Recognition of a helical surface on a Shewanella orphan protein by a nanobody

The surface that this nanobody covers is built mostly from two helical stretches of an orphan protein from Shewanella. One presents histidine, tyrosine, glutamate and glutamine. The other, longer and near the end of the chain, sets leucines and a tyrosine among glutamates and serines, so that nonpolar and charged groups lie side by side.

The target sequence, possibly one domain of the protein, is: MLMTPEFATQITRKLMPDEELIAAVLNRPRGIFTCNILSLAEFHYFIQGTRQSLPSVNFSLLEQWLRETIGDRFLADQIAEIEAQDVCFIDKCKLTIPVVESRLLEAYSILELEKQD

The starting nanobody is: QVQLVESGGGLVQAGGSLRLSCAASGSISPNNAMGWYRQAPGKQRELVATITYRGTSYYADSVKGRFTISRDNAKNTVYLQMNSLKPEDTAVYYCRHFVYEKYGYLFYWGQGTQVTVSS

Every structure here is predicted, and every judgment of binding is computed from those structures rather than measured. Residues are numbered sequentially along each chain, not by an antibody convention. All substitutions are in the nanobody, and each candidate is compared with its parent, the best design up to that point.

With T56I, in CDR2, the candidate ranks about level with the parent. The threonine only grazes the target's P98 and S102, whereas isoleucine rests against P98, a reasonable nonpolar partner. Elsewhere, the nanobody's W109 loses touch with target Q116. The changes bring no net advantage, and the parent is retained.

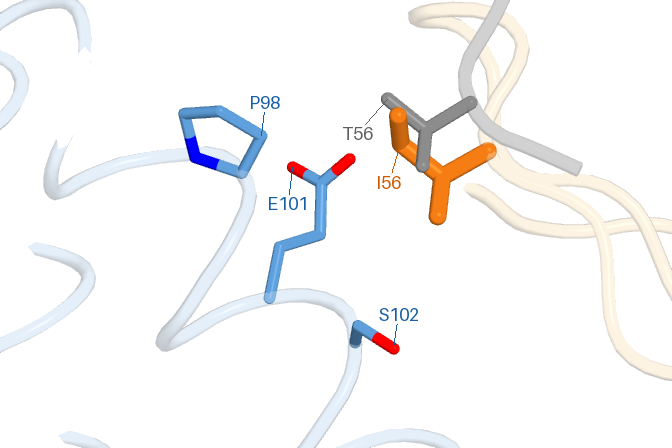
T56I beside target P98, E101 and S102, with the old side chain in gray, the new one in orange and target residues in blue. In every panel, a dashed line is a polar contact in that particular model; the discussion ignores those that don't recur across predictions.

The CDR3 substitution F98L ranks higher and becomes the parent. Phenylalanine lies against the target's L105 and Y108, while leucine keeps only Y108. The nanobody's Y105 also loses a hydrogen bond to target E112, and its F107 loses contact with target S109. These losses do not explain the improvement, though a smaller, more flexible side chain may fit the space more comfortably.

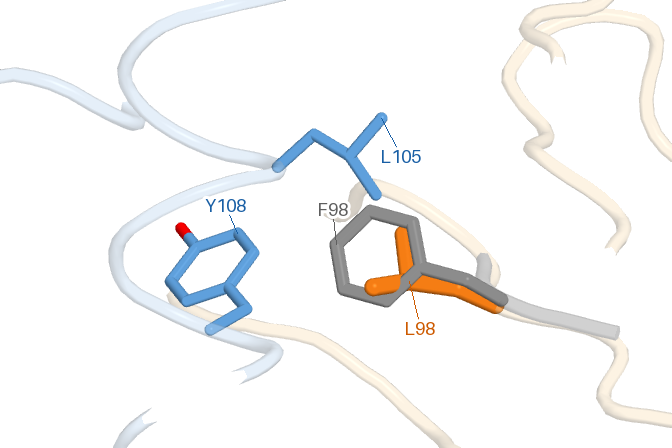
F98L with target L105 and Y108.

Combining R54L in CDR2 with K102P in CDR3 gives a candidate that ranks far lower. In the parent, R54 forms a salt bridge with the target's E101, hydrogen bonds to its Q48 and leans on its I97. The nanobody's K102 lies against target E42 and Y45 and makes a backbone-to-backbone hydrogen bond with E42. The candidate cannot be placed reliably on the target. Leucine cannot reproduce arginine's polar bonds, and proline restricts the loop, but this comparison cannot divide the blame. Both are discarded.

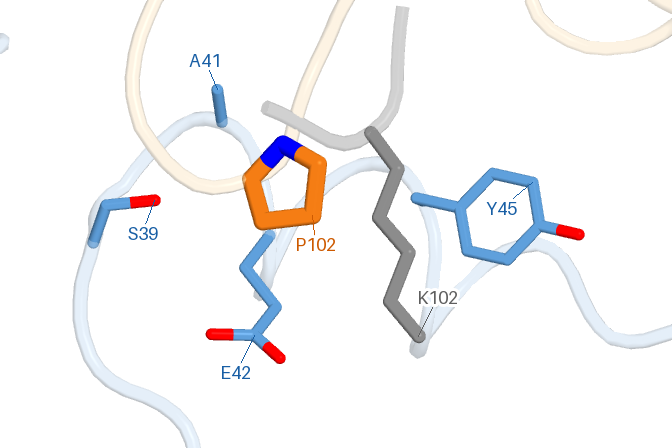
K102P near target S39, A41, E42 and Y45.

The candidate carrying K102V and Y103S ranks much lower, and the parent stands. These CDR3 neighbors normally cover the target's E42, with K102 also reaching Y45. Once both are shortened, the prediction offers no dependable binding arrangement. The loop may need their long side chains to cover the shorter helix, although neither substitution is tested alone.

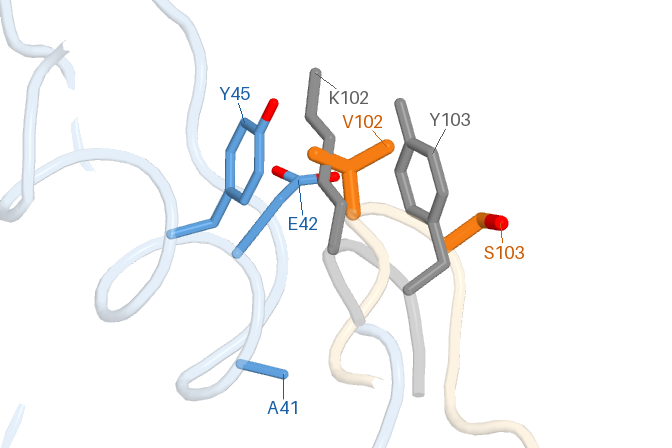
K102V and Y103S near target A41, E42 and Y45.

Y100F, also in CDR3, ranks higher and is carried forward. The tyrosine sits among the target's H44, E101, L104, L105 and Y108, and donates a hydrogen bond to the backbone of E101. Phenylalanine gives up that bond but keeps all the same neighbors. The ring therefore seems to be what matters. A hydroxyl must shed water to enter a partly nonpolar site, and its hydrogen bond may not repay that cost.

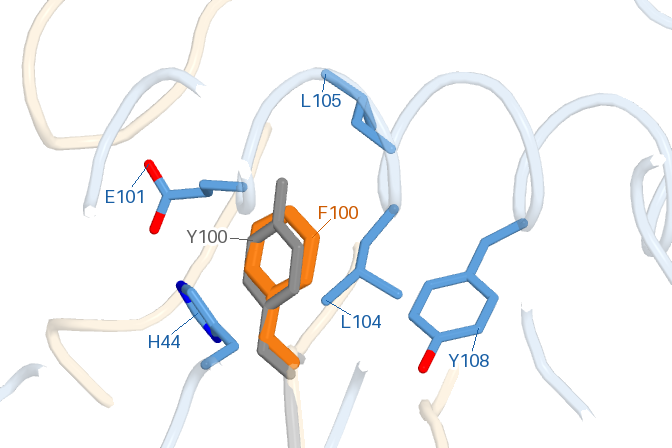
Y100F among target H44, E101, L104, L105 and Y108.

F107L leaves the ranking essentially unchanged. This CDR3 phenylalanine touches the target's Y108 and E112, and leucine retains only E112. At the same time, E112 gains a hydrogen bond from the nanobody's Y37 and a salt bridge with its R96. The new polar contacts may offset the lost ring contact. The parent keeps F107.

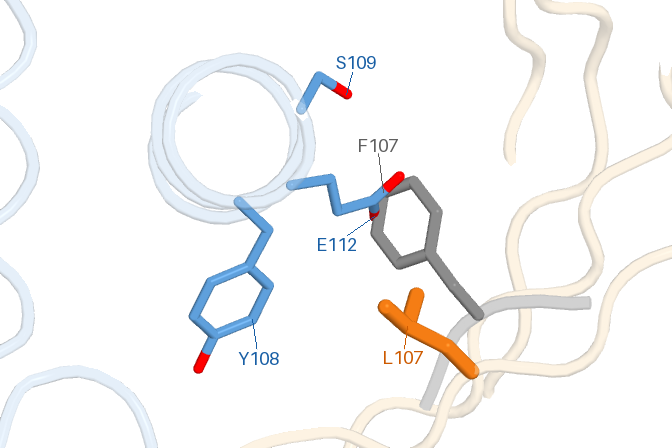
F107L with target Y108, S109 and E112.

Together, the CDR3 substitutions R96L and F100E rank far lower and are dropped. The first removes the side chain that hydrogen bonds to the target's S109. The second replaces the ring beside target L104 and L105 with a carboxylate, close to the like charge of target E101. No trustworthy complex emerges. Burying that charge is a plausible cause, but the loss of arginine could also contribute.

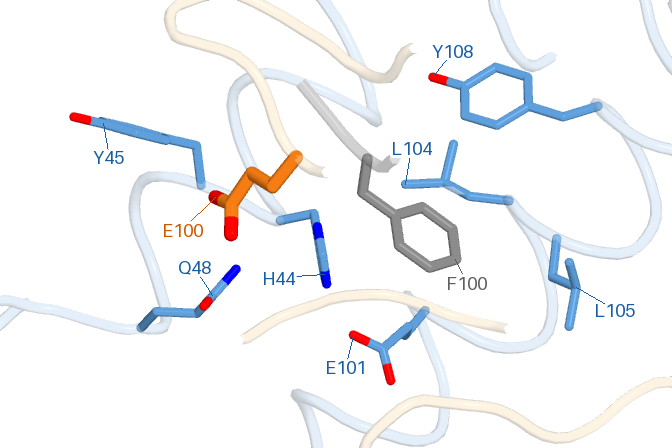
F100E, laid onto the earlier design's pose, with target H44, E101, L104, L105 and Y108.

The candidate with L106E ranks neither appreciably higher nor lower, so the parent remains. Although this position belongs to CDR3, neither leucine nor glutamate makes a persistent contact with the target. A large change in chemistry is tolerated here, presumably because the side chain lies outside the interface.

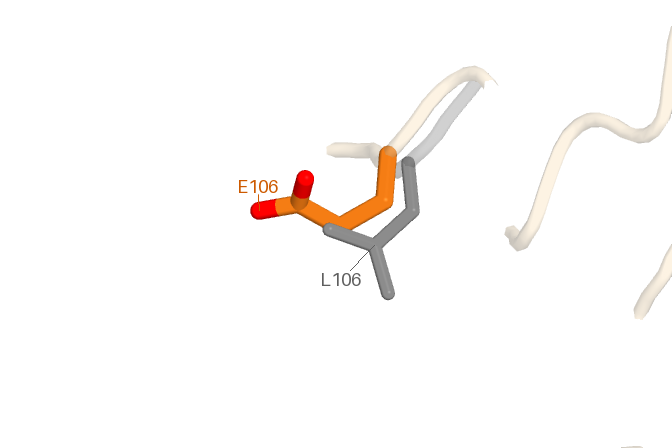
L106E, with no target residue close enough to be drawn.

G104P ranks far below the parent and is set aside. This CDR3 glycine only brushes the target's A41 and Y108, yet with proline the nanobody's position becomes uncertain. So little direct contact is at stake that the backbone is the likelier explanation. Glycine permits turns that proline cannot make, and such a turn may position the surrounding side chains.

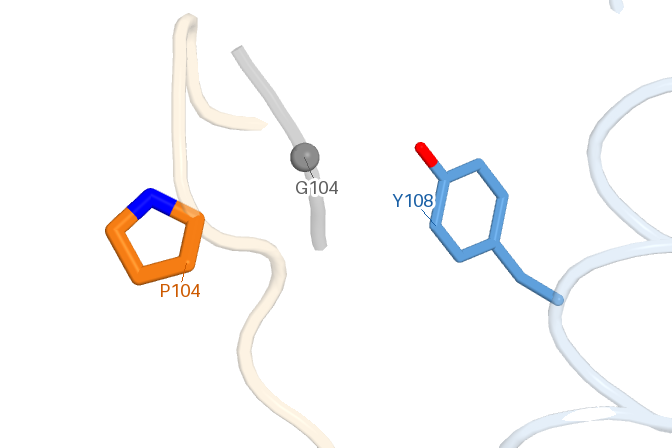
G104P beside target Y108.

With F100S, the ranking falls steeply, and the parent keeps its phenylalanine. Serine is too short and polar to replace a ring that spans the target's H44, E101, L104, L105 and Y108, and the model finds no reliable placement. Because this substitution stands alone, it supports the reading of position 100 as an anchor. It also shows that a large loss here does not require an added charge.

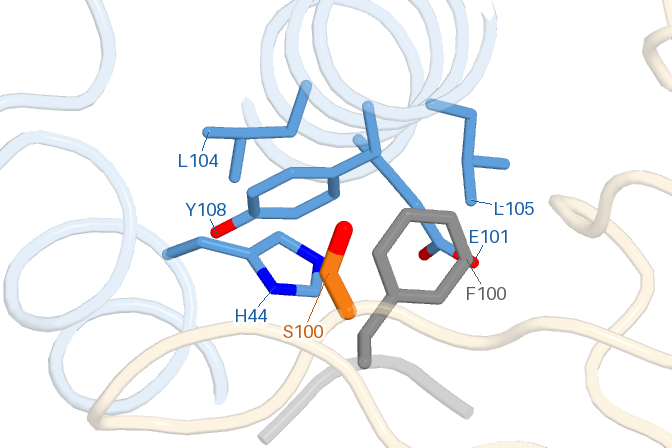
F100S with target H44, E101, L104, L105 and Y108.

The pair L98V and G104T ranks far lower and is not kept. Valine touches the target's L105 in place of Y108, while threonine, like glycine, only skims target A41 and Y108. The nanobody's F100 loses target L104 and Y108, and its N31 loses a hydrogen bond to target Q48. New contacts from nanobody Y58 to target S102, and from nanobody Y105 to target L104, evidently do not compensate. Both new residues branch next to the backbone, and either could disturb the seating of CDR3.

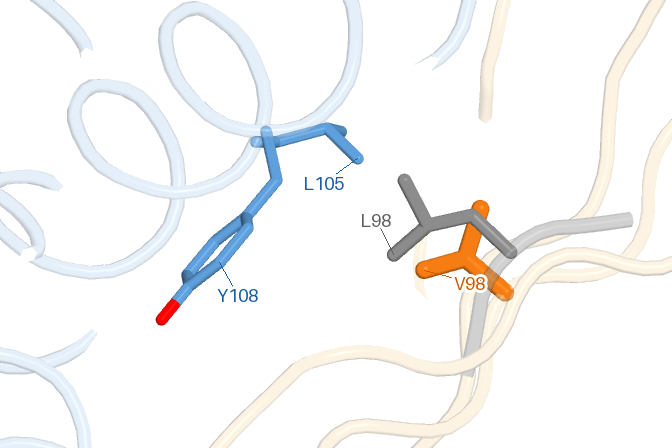
L98V with target L105 and Y108.

L98I ranks lower, leaving leucine in place. Isoleucine still meets the target's Y108, but the nanobody's F107 no longer does. Since the two isomers have the same size and similar nonpolar character, shape is the likely difference. Branching near the backbone may crowd neighboring residues, which would also fit the result for the candidate containing valine.

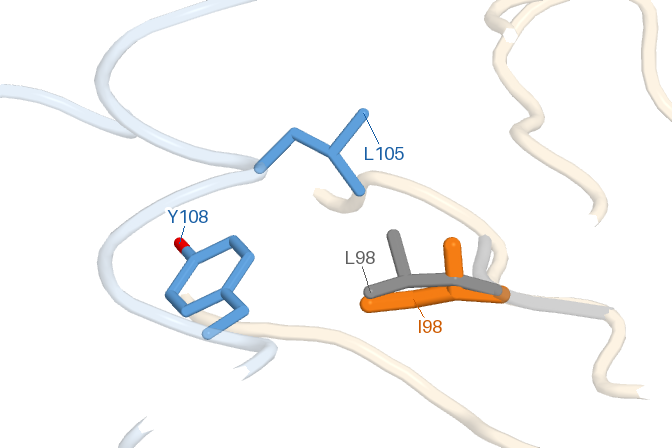
L98I with target L105 and Y108.

T56I and Y58L, together in CDR2, rank higher and form the new parent. Isoleucine now lies against the target's P98, E101 and S102. The old tyrosine only grazes target L2, whereas leucine settles against both L2 and E106, gaining a nonpolar partner near the chain's start.

The surrounding contacts shift too. Nanobody T52 gains a hydrogen bond to target E101, and nanobody L47 meets target S109. The hydrogen bond from nanobody Y37 moves to the backbone of S109, while nanobody A33 leaves target L105. T56I alone made no clear difference in the starting design, so Y58L may supply the gain, or the two may cooperate. Leucine is not tested separately.

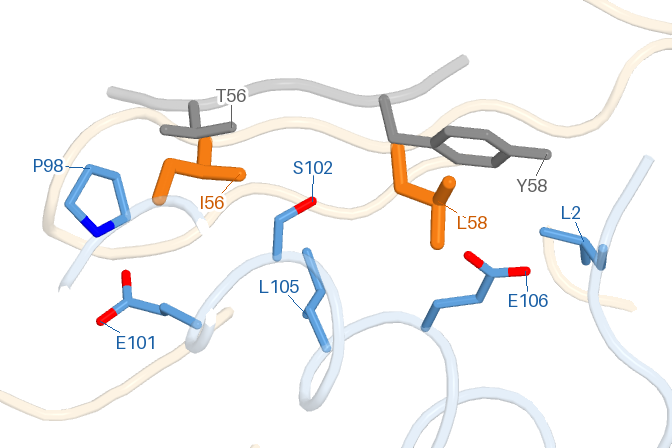
T56I and Y58L with target L2, P98, E101, S102, L105 and E106.

N31S, in CDR1, ranks about the same as the parent and is not adopted. Asparagine is at the fringe of the target's Q48 in this parent, and serine is similarly marginal to target H44. Exchanging one small polar residue for another at this edge appears to matter little.

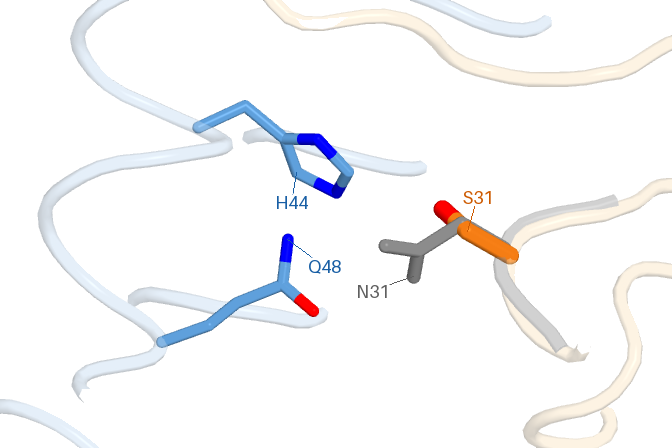
N31S near target H44 and Q48.

On its own, K102P ranks lower, so lysine stays. Proline preserves both the backbone hydrogen bond with the target's E42 and the contact with its Y45, and these contacts therefore leave the decline unexplained. Loop strain or the loss of positive charge near E42 could be responsible. The decline is milder than with R54L included, which hints that R54 matters, although the parents differ.

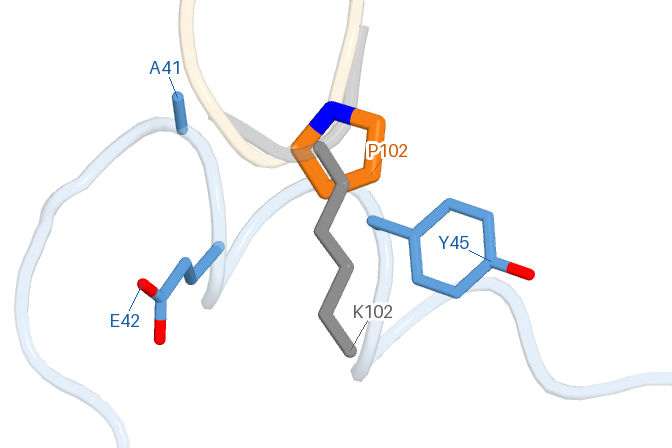
K102P with target A41, E42 and Y45.

The candidate bearing L58E ranks lower and is rejected. Leucine's contacts with the target's L2 and E106 disappear, and glutamate only skirts target S102. Nanobody A33 regains target L105 and nanobody Y37 returns to its earlier bond with target S109, while nanobody L47 loses S109 and T52 loses L105. A carboxylate probably suits neither the nonpolar L2 nor the acidic E106, strengthening the case for leucine here.

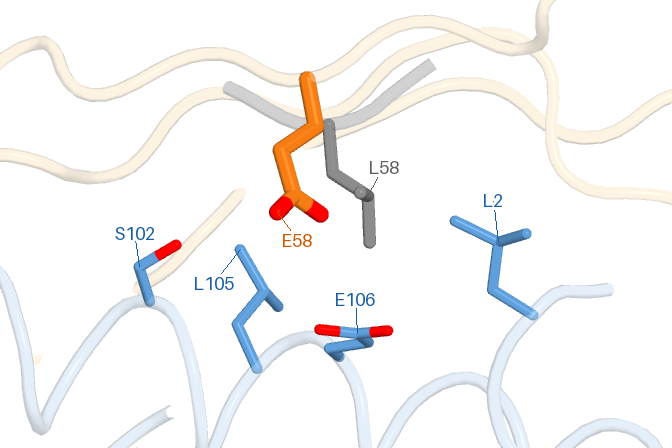
L58E with target L2, S102, L105 and E106.

N31M in CDR1 and Y105H in CDR3 together leave the ranking about where it was, and the parent is retained. Methionine reaches the target's Q48 more fully than asparagine does. Histidine keeps the tyrosine's contact with target Y108 but loses its hydrogen bond to target K115. A gain and a loss may cancel, or both may be unimportant.

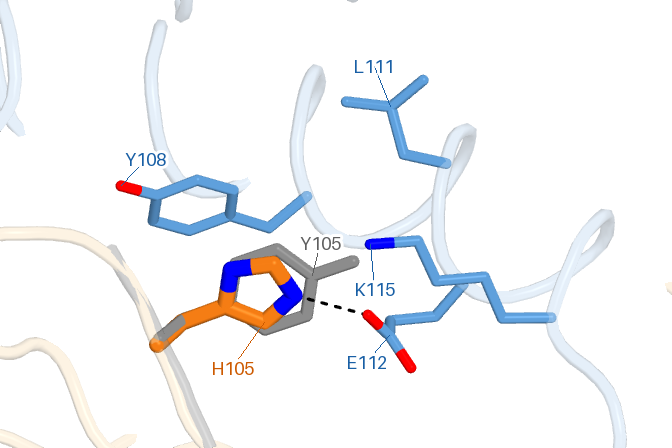
Y105H with target Y108, L111, E112 and K115.

The best design overall carries T56I, Y58L, F98L and Y100F. It ranks far higher than the starting nanobody, and its interface is predicted with confidence.

Its sequence is: QVQLVESGGGLVQAGGSLRLSCAASGSISPNNAMGWYRQAPGKQRELVATITYRGISLYADSVKGRFTISRDNAKNTVYLQMNSLKPEDTAVYYCRHLVFEKYGYLFYWGQGTQVTVSS

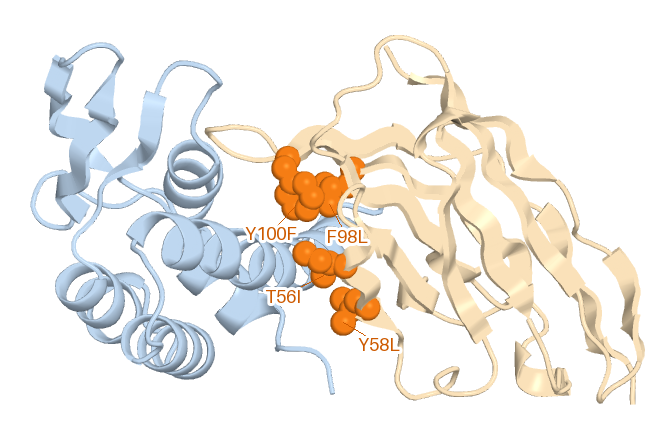
The final complex, with the target in pale blue, the nanobody in pale orange and the side chains that differ from the start as orange spheres.

For this target, the predictions favor an aromatic anchor at nanobody position 100, preferably phenylalanine, among target H44, E101, L104, L105 and Y108. They favor leucine over phenylalanine or isoleucine at position 98, against target Y108, and nonpolar side chains at 56 and 58, reaching target P98 and L2. Glycine at 104 and the long side chains of K102 and Y103, over target E42 and Y45, are best preserved.

Polar contacts surround this core in the final model. Nanobody R54 and R96 pair with target E101 and E112, and framework Y37 hydrogen bonds to target S109 and E112, though their individual contributions remain untested. Positions 31, 106 and 107 tolerate the substitutions tried, as does 105 in combination. The predictions argue against a small or acidic residue at 100, an acid at 58, branching next to the backbone at 98, and proline at 102 or 104.